# Pairing a minibinder with the strand edge of a LexA family protein

The site on this LexA family protein from Pseudomonadota poses two chemical problems. An exposed strand offers backbone hydrogen bonds only to a partner held in register, and the surface around it mixes nonpolar side chains, which need covering, with basic ones, which are costly to bury. Nothing was assayed: all structures and effects on binding were computed.

Target: MPLISWVQAGQWAEISKNFDECDAEDWIPCPAGHSKDTFCLRVRGQSMFNPNGAPSFNEGEIIFVDPDRGADHRSCVIVRLDDEREATFKQLIIEGDKKLLHPLNPSWPEQWIYINGNATIMGTVIGKWVPV

Starting binder, 93 residues: GEPEYLRLKFFVDSDDGVREISVRRYDPDRREVVFALVYEDGSEEIVPLPVTYDEETNEIEVVVEGLRFVFNARYLNPEGLLYAGAEVDVSRR

Folding the sequences together gives this model.
């Protein structure tokens, strides 16, 4: 799996078709059954740090993202808002026909983002490597 | 520096409330893997399980929370860390 930037993650559907080995920061083996287009990101910031439970993500951890895994209620997703180039990292919340993005960090300034055609889900987080 | 051995965590959404699964310890002499199961509220359950060892492939197999894990014993250390170049076969049972 390539370790890529958050900008590359936001464009992954196009970039992965012609991705060169030297375009990645690093290449990390995928430990589980995965799609061909699975990628890694290094967690940046504290929006997905959950002091009250699980899952939780610390800055510097390496997450595995599967673009072909369907996202469900409570999935942790990599998502690009339409007016941004970079992908962001949030939990998907589905209530009836409504979809919202939610940071796992209860202290994060923006707690809820309503999805109504303004976002593209780039993939579902399936696991992580935790540095020792 | 680069980590050579890392802790792998898998994310699940079980009906029992389990959200994360990781290996905590591997004892090859006892043929045992100890899993940590982390629940939504952050509580942790420690689950020691016997493994099946295949001498021809040097692989260990274990099932936890309906998932079948296959590790190469060469790449799993006693602290439950995996060599970063190792593959782990994970499938639903």
């Amino acid at each position: 799996m390539p370790l890529i930037s958050w900008v590359q993650a936001g464009q992954w559907a196009e970039i992965s078709k012609n991705f060169d080995e030297c375009d990645a920061e690093d290449w990390i083996p995928c430990p589980a059954g995965h799609s061909k287009d699975t990628f890694c990101l290094r967690v940046r910031g504290q929006s997905m740090f959950n002091p009250n439970g699980a899952p939780s993500f610390n800055e510097g951890e390496i997450i595995f993202v599967d673009p072909d895994r369907g996202a469900d209620h409570r999935s942790c997703v990599i998502v690009r808002l339409d007016d941004e180039r970079e992908a962001t990292f949030k939990q998907l919340i589905i209530e009836g026909d409504k979809k919202l993005l939610h940071p796992l960090n209860p202290s994060w300034p923006e707690q809820w983002i309503y999805i109504n055609g303004n976002a593209t889900i780039m993939g579902t987080v399936i696991g992580k490597w935790v540095p020792v | 520096g680069e980590p050579e051995y890392l802790r792998l965590k898998f994310f699940v959404d079980s009906d029992d409330g389990v959200r994360e699964i990781s290996v905590r310890r591997y004892d090859p002499d006892r043929r045992e893997v100890v899993f940590a199961l982390v629940y939504e509220d952050g509580s942790e359950e420690i689950v020691p399980l016997p493994v099946t060892y295949d001498e021809e492939t040097n692989e260990i197999e274990v099932v936890v929370e309906g998932l079948r894990f296959v590790f190469n014993a060469r790449y799993l250390n006693p602290e439950g860390l995996l060599y970063a170049g190792a593959e782990v076969d994970v499938s639903r049972r």

The binder's first strand ran antiparallel to target residues Ile126 to Val130. Each variant was made from the working design, the best so far. Mutated residues are always the binder's, and the residues they contact are the target's.

1. Arg7→Ile and Leu8→Ile changed neighbors on the first strand: Arg7 had paired with the Val130 backbone, and Leu8 lay against Pro31, Phe64 and Trp129. Predicted binding was impaired. No reliable pose emerged, leaving the cause unclear.

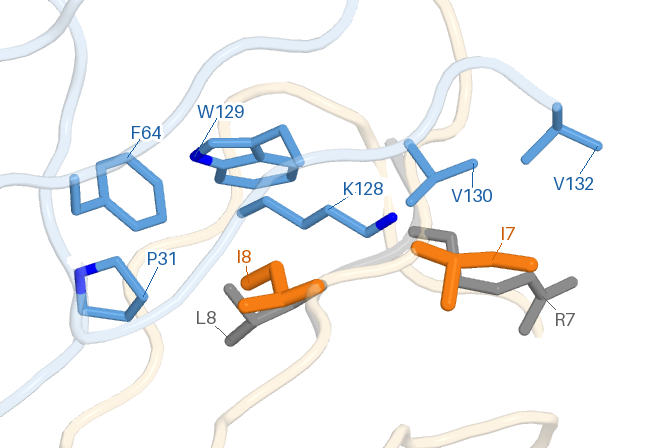
Arg7→Ile and Leu8→Ile near target Pro31, Phe64, Trp129 and Val130, with old side chains gray, new ones orange and target residues blue. Only one of the repeated predictions is pictured each time, with dashes for its possible hydrogen bonds; the discussion ignores those that don't recur across predictions.

2. Leu6→Phe, Asp13→Pro, Leu82→Phe and Gly85→Pro came together. Both leucines had touched Trp129, Asp13 formed a salt bridge with Arg74, and Gly85 grazed Pro29. The modelled complex was stabilized, and this became the working design. In a shifted pose, Phe6 spanned Trp129, Val130 and Pro131, while Phe82 and Pro85 met Trp129. Binder Pro3 reached Pro131, and binder Tyr5 paired with the Val132 backbone. Broader nonpolar cover and longer strand pairing probably outweighed the lost salt bridge.

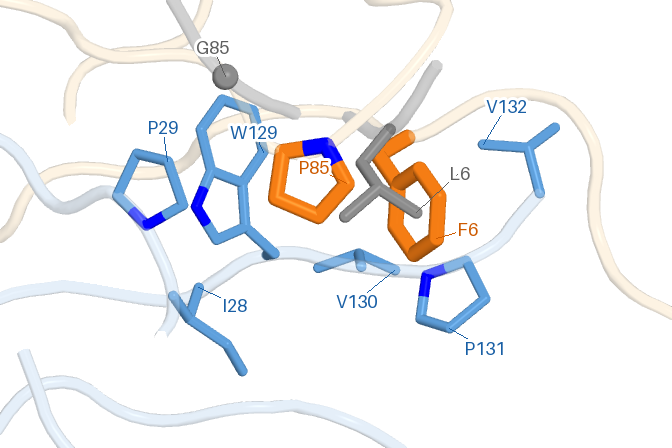
Leu6→Phe and Gly85→Pro beside target Pro29, Trp129 and Pro131.

3. Phe6→Leu, Arg7→Gln and Phe10→Thr replaced the ring over Trp129 to Pro131, the partner of Val130 and a ring against Pro31. Predicted affinity was compromised. Gln7 kept the backbone bond, but Leu6 reached only Trp129 and Thr10 left Pro31, suggesting that lost packing was the cost.

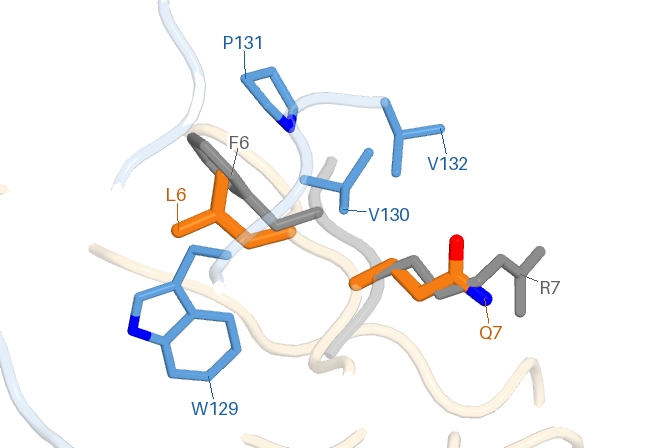
Phe6→Leu and Arg7→Gln beside target Trp129 to Val132.

4. Phe6→Met, Leu8→Ile, Lys9→Glu and Arg92→Leu altered two residues on Trp129, a lysine against Lys128 and Val130, and an arginine with no lasting contact. The variant was predicted to bind far less tightly than the working design. Yet Met6 and Ile8 kept their partners, and Glu9 gained a salt bridge to Lys128. Binder Leu81 left Val132, but the contacts hardly explain so large a drop.

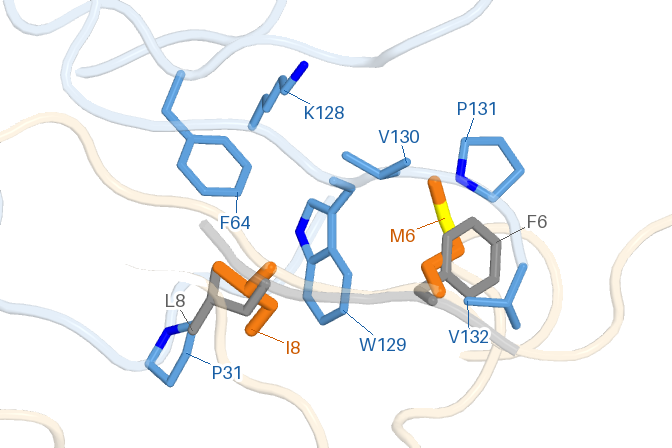
Phe6→Met and Leu8→Ile among target Pro31, Phe64, Trp129 and Pro131.

5. Leu8→Ala and Glu87→Thr changed the leucine against Pro31, Phe64 and Trp129 and a loop residue that brushed Pro29. With them, the computed complex weakened. Thr87 made no steady contact and Ala8 retained only Trp129, its methyl presumably too short to fill the space.

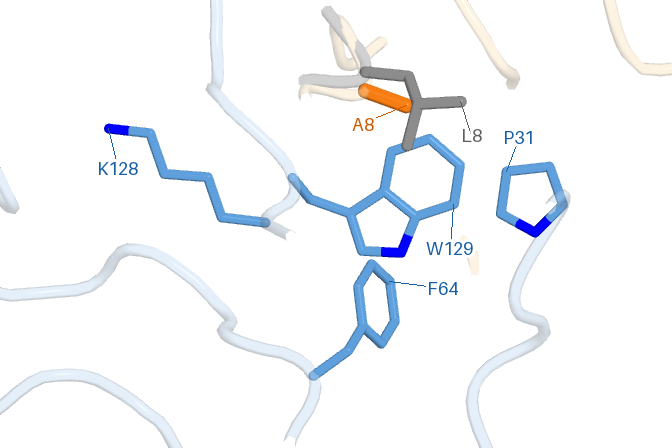
Leu8→Ala facing target Pro31, Phe64 and Trp129.

6. Phe11→Trp, Arg19→Asn and Ala86→Phe came next. Phe11 had lain against Phe57 and Val125 to Lys128, Arg19 near the like-charged Arg74, and Ala86 at the fringe of Pro29 and Trp129. Binding, as modelled, was impaired. Trp11 added Pro55, Phe86 settled on Pro29 and Asn19 removed the like charge, so the contacts leave the loss unexplained.

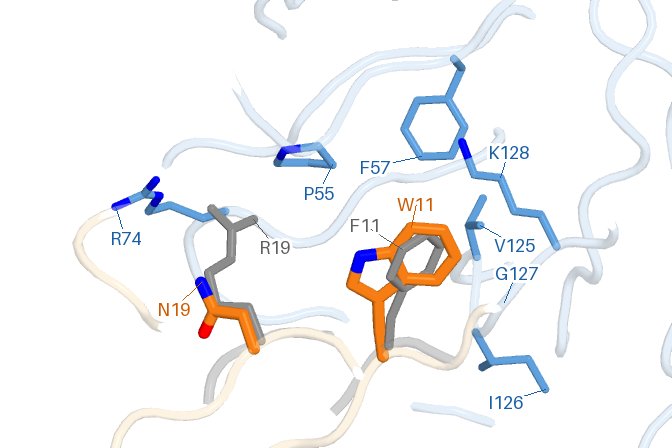
Phe11→Trp and Arg19→Asn near target Phe57, Arg74 and Ile126.

7. Lys9→Ser, Arg19→Gln and Pro85→Val replaced residues against Lys128 and Val130, near Arg74, and on Trp129, respectively. The predicted stability of the complex was about unchanged, and the working design stayed. Ser9 lost Val130 but kept its backbone bond to Lys128, and Val85 left Trp129. Reduced repulsion and a backbone bond from binder Glu40 to Ala54 may have compensated.

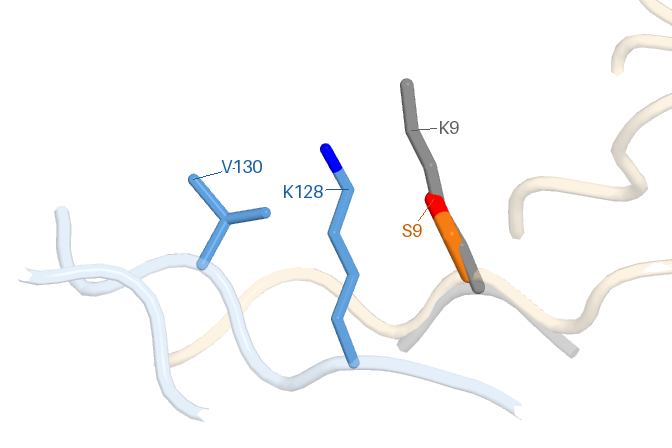
Lys9→Ser beside target Lys128 and Val130.

8. Tyr5→Gln, Phe6→Tyr and Leu8→His changed the backbone partner of Val132 and both first-strand residues on Trp129. Expected affinity was severely compromised. Gln5 and Tyr6 preserved their contacts, whereas His8 lost Phe64, and binder Pro3 and Pro85 disengaged. A polar imidazole plausibly suited that nonpolar patch poorly.

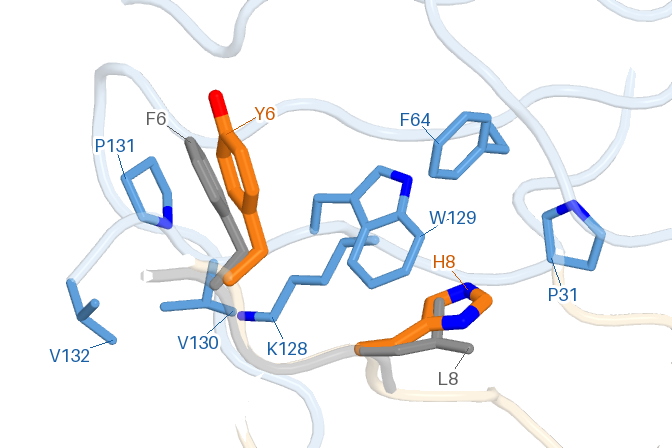
Phe6→Tyr and Leu8→His among target Pro31, Phe64, Trp129 and Pro131.

9. Phe6→Arg and Arg92→Asn replaced the ring over Trp129 to Pro131 and a residue without stable contacts. The complex was predicted to be less tight than the working design's. The pose moved, Arg6 held only Trp129, and binder Pro3 and Pro85 came away. A new salt bridge from binder Asp15 to Arg74 apparently could not repay the lost packing.

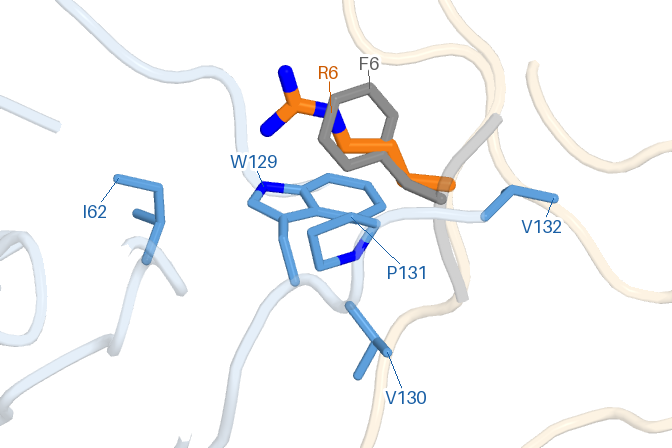
Phe6→Arg near target Trp129, Val130 and Pro131.

10. Phe11→Met and Phe82→Leu removed one ring from Phe57 and Val125 to Lys128, and another from Trp129. Together they weakened the modelled complex. In an altered pose, Leu82 still touched Trp129, but Met11 lost Gly127 and binder Pro85 left Trp129. Flat rings may cover these surfaces better.

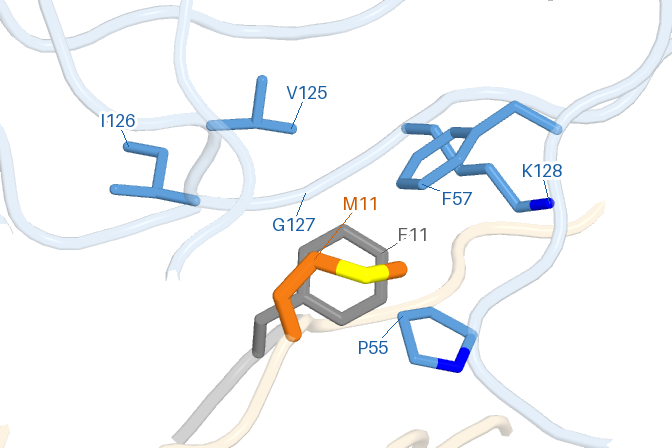
Phe11→Met against target Phe57 and Val125 to Lys128.

11. Glu4→Asp, Glu40→Arg and Asp89→Thr were peripheral: Glu4 had no steady partner, Glu40 skimmed Arg74, and Asp89 skimmed Ala32. Predicted binding improved, and all three were carried forward. Asp4 only grazed Val132 and the other two made no lasting contact, so the interface offers no clear explanation.

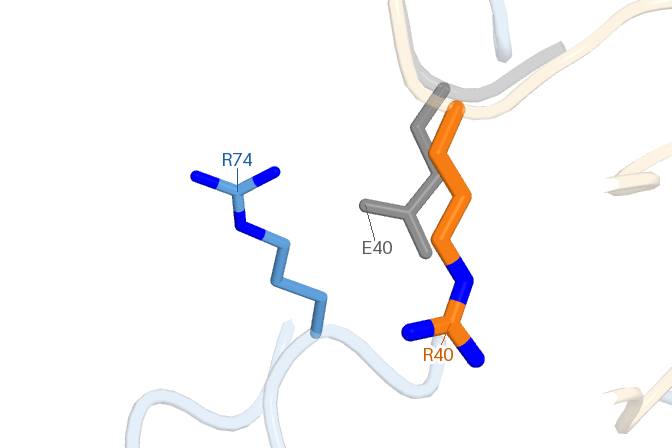
Glu40→Arg near target Arg74.

12. Arg7→Tyr, Phe11→Val and Val88→Met changed the partner of Val130, the ring beside Phe57 and a loop residue then on Trp129. The complex was predicted to be greatly destabilized. No pose could be trusted, although valine was probably too small to replace that ring.

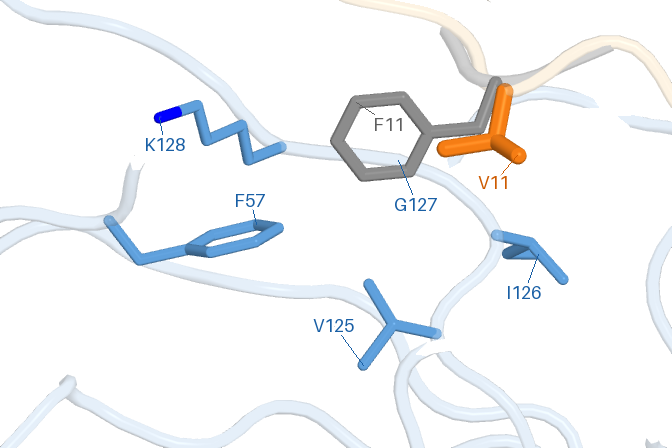
Phe11→Val with target Phe57 and Val125 to Lys128.

13. Phe6→Met, Leu8→Ser and Arg19→Trp replaced the ring over Trp129 to Pro131, the leucine on Phe64 and Trp129, and an arginine just reaching Ala54. Computed affinity fell sharply. The binder found no dependable pose; a small, polar serine at position 8 is one plausible cause.

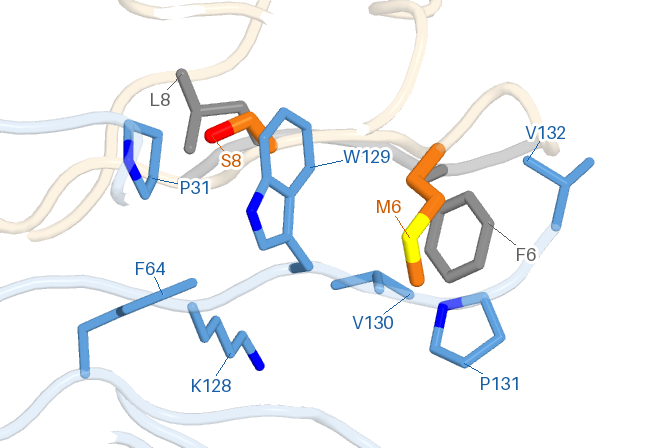
Phe6→Met and Leu8→Ser near target Phe64, Trp129 and Pro131.

14. Phe6→Arg and Arg19→Ala altered that same ring and the arginine near Ala54. This complex was expected to be far looser than the working design's. Ala19 rested on Ala54, but Arg6 made no steady contact, and binder Pro3, Tyr5 and Pro85 all let go. The ring had probably secured this end of the interface.

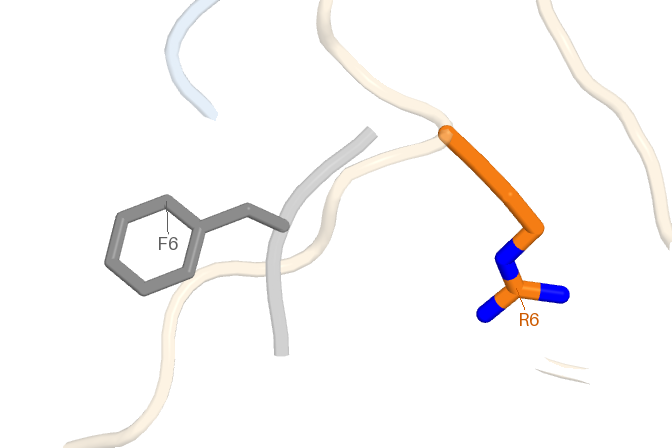
Phe6→Arg, with the old binder laid onto the new pose and no target residue close enough to draw.

15. Phe6→Tyr and Arg74→Glu changed the ring over Trp129 to Pro131 and the binder's own Arg74, which had no stable target contact. The modelled complex strengthened, and this became the working design. Tyr6 lost Val130 but kept Trp129 and Pro131, binder Pro85 gained Ile28, and Glu74 stayed out of contact. Neither mutation can be credited alone, but tyrosine's tolerance here suggests that the fault in variant 8 lay with its companions.

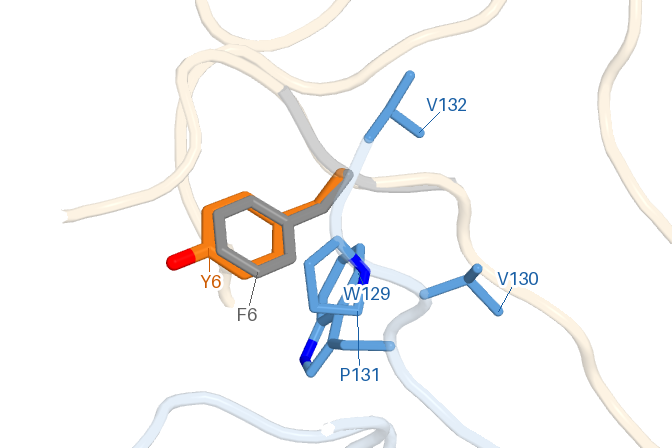
Phe6→Tyr beside target Trp129 to Val132.

16. Lys9→Arg and Phe10→Tyr were conservative changes to residues against Lys128 and Val130, and against Pro31. Predicted binding was badly impaired. Both kept their partners, with Arg9 placing its charge near Lys128. Repulsion or a poorly solvated hydroxyl may have contributed, but neither clearly explains the size of the loss.

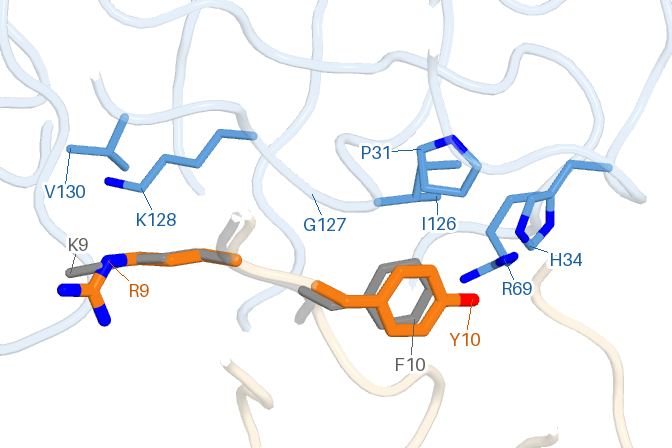
Lys9→Arg and Phe10→Tyr near target Pro31, Lys128 and Val130.

17. Tyr6→Val, Phe11→Leu, Arg19→Gln and Val88→Ala shrank both rings at the ends of the paired stretch, an arginine bonded to the Arg74 backbone, and a valine on Pro31. The computed complex was strongly destabilized. As the pose shifted, Val6 lost Pro131, Leu11 lost Pro55, Gly127 and Lys128 while gaining Cys76, and binder Tyr5 unpaired from Val132. The smaller side chains probably left too little surface buried.

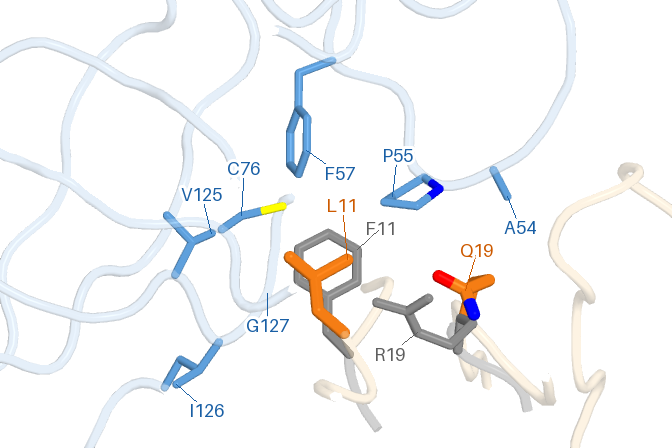
Phe11→Leu and Arg19→Gln near target Ala54, Phe57, Cys76 and Ile126.

18. Tyr6→Asn and Ala86→Thr replaced the ring on Trp129 and Pro131 and an alanine lightly touching Pro29, Cys30 and Trp129. Predicted affinity was greatly compromised. No convincing pose formed, consistent with a short amide being a poor substitute for the ring.

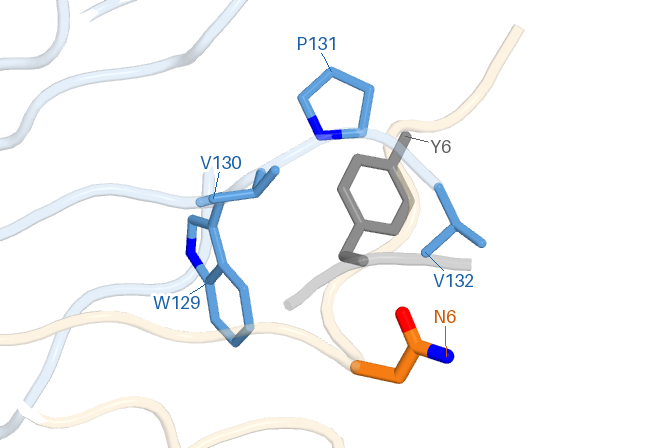
Tyr6→Asn beside target Trp129 to Val132.

The best design was variant 15, which accumulated the mutations of variants 2, 11 and 15. It had a confidently modelled interface and far better predicted binding than the start.

Final binder: GEPDYYRLKFFVPSDDGVREISVRRYDPDRREVVFALVYRDGSEEIVPLPVTYDEETNEIEVVVEGLRFVFNAEYLNPEGLFYAPAEVTVSRR

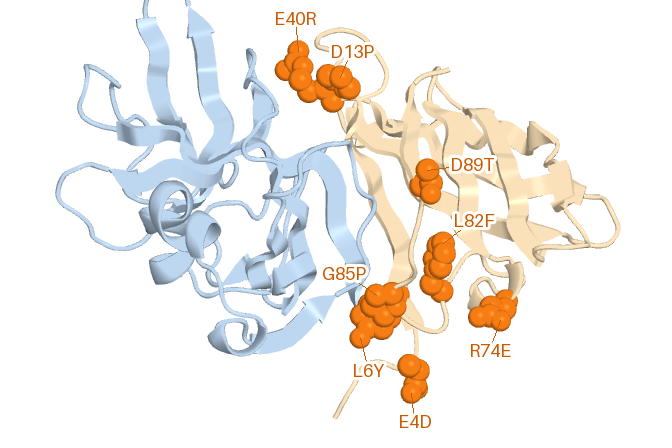
The final complex, with the target pale blue, the binder pale orange and side chains that differ from the start as orange spheres.

The predictions favor a binder strand whose positions 5, 7, 9 and 11 pair with the backbone of target Val132, Val130, Lys128 and Ile126. Along it, they favor Tyr or Phe at 6 over target Trp129 and Pro131, Leu at 8 against Pro31, Phe64 and Trp129, and Phe at 11 against Phe57 and Val125 to Lys128. Binder Phe10 on target Pro31, and Phe82 and Pro85 on Trp129, extend the nonpolar cover.

Since mutations always came in groups, individual preferences remain inferences. The predictions argue against nonaromatic residues at 6, smaller, polar or β-branched ones at 8, and any tested replacement at 10 or 11, even a larger ring. Added salt bridges did not rescue variants that had lost nonpolar packing.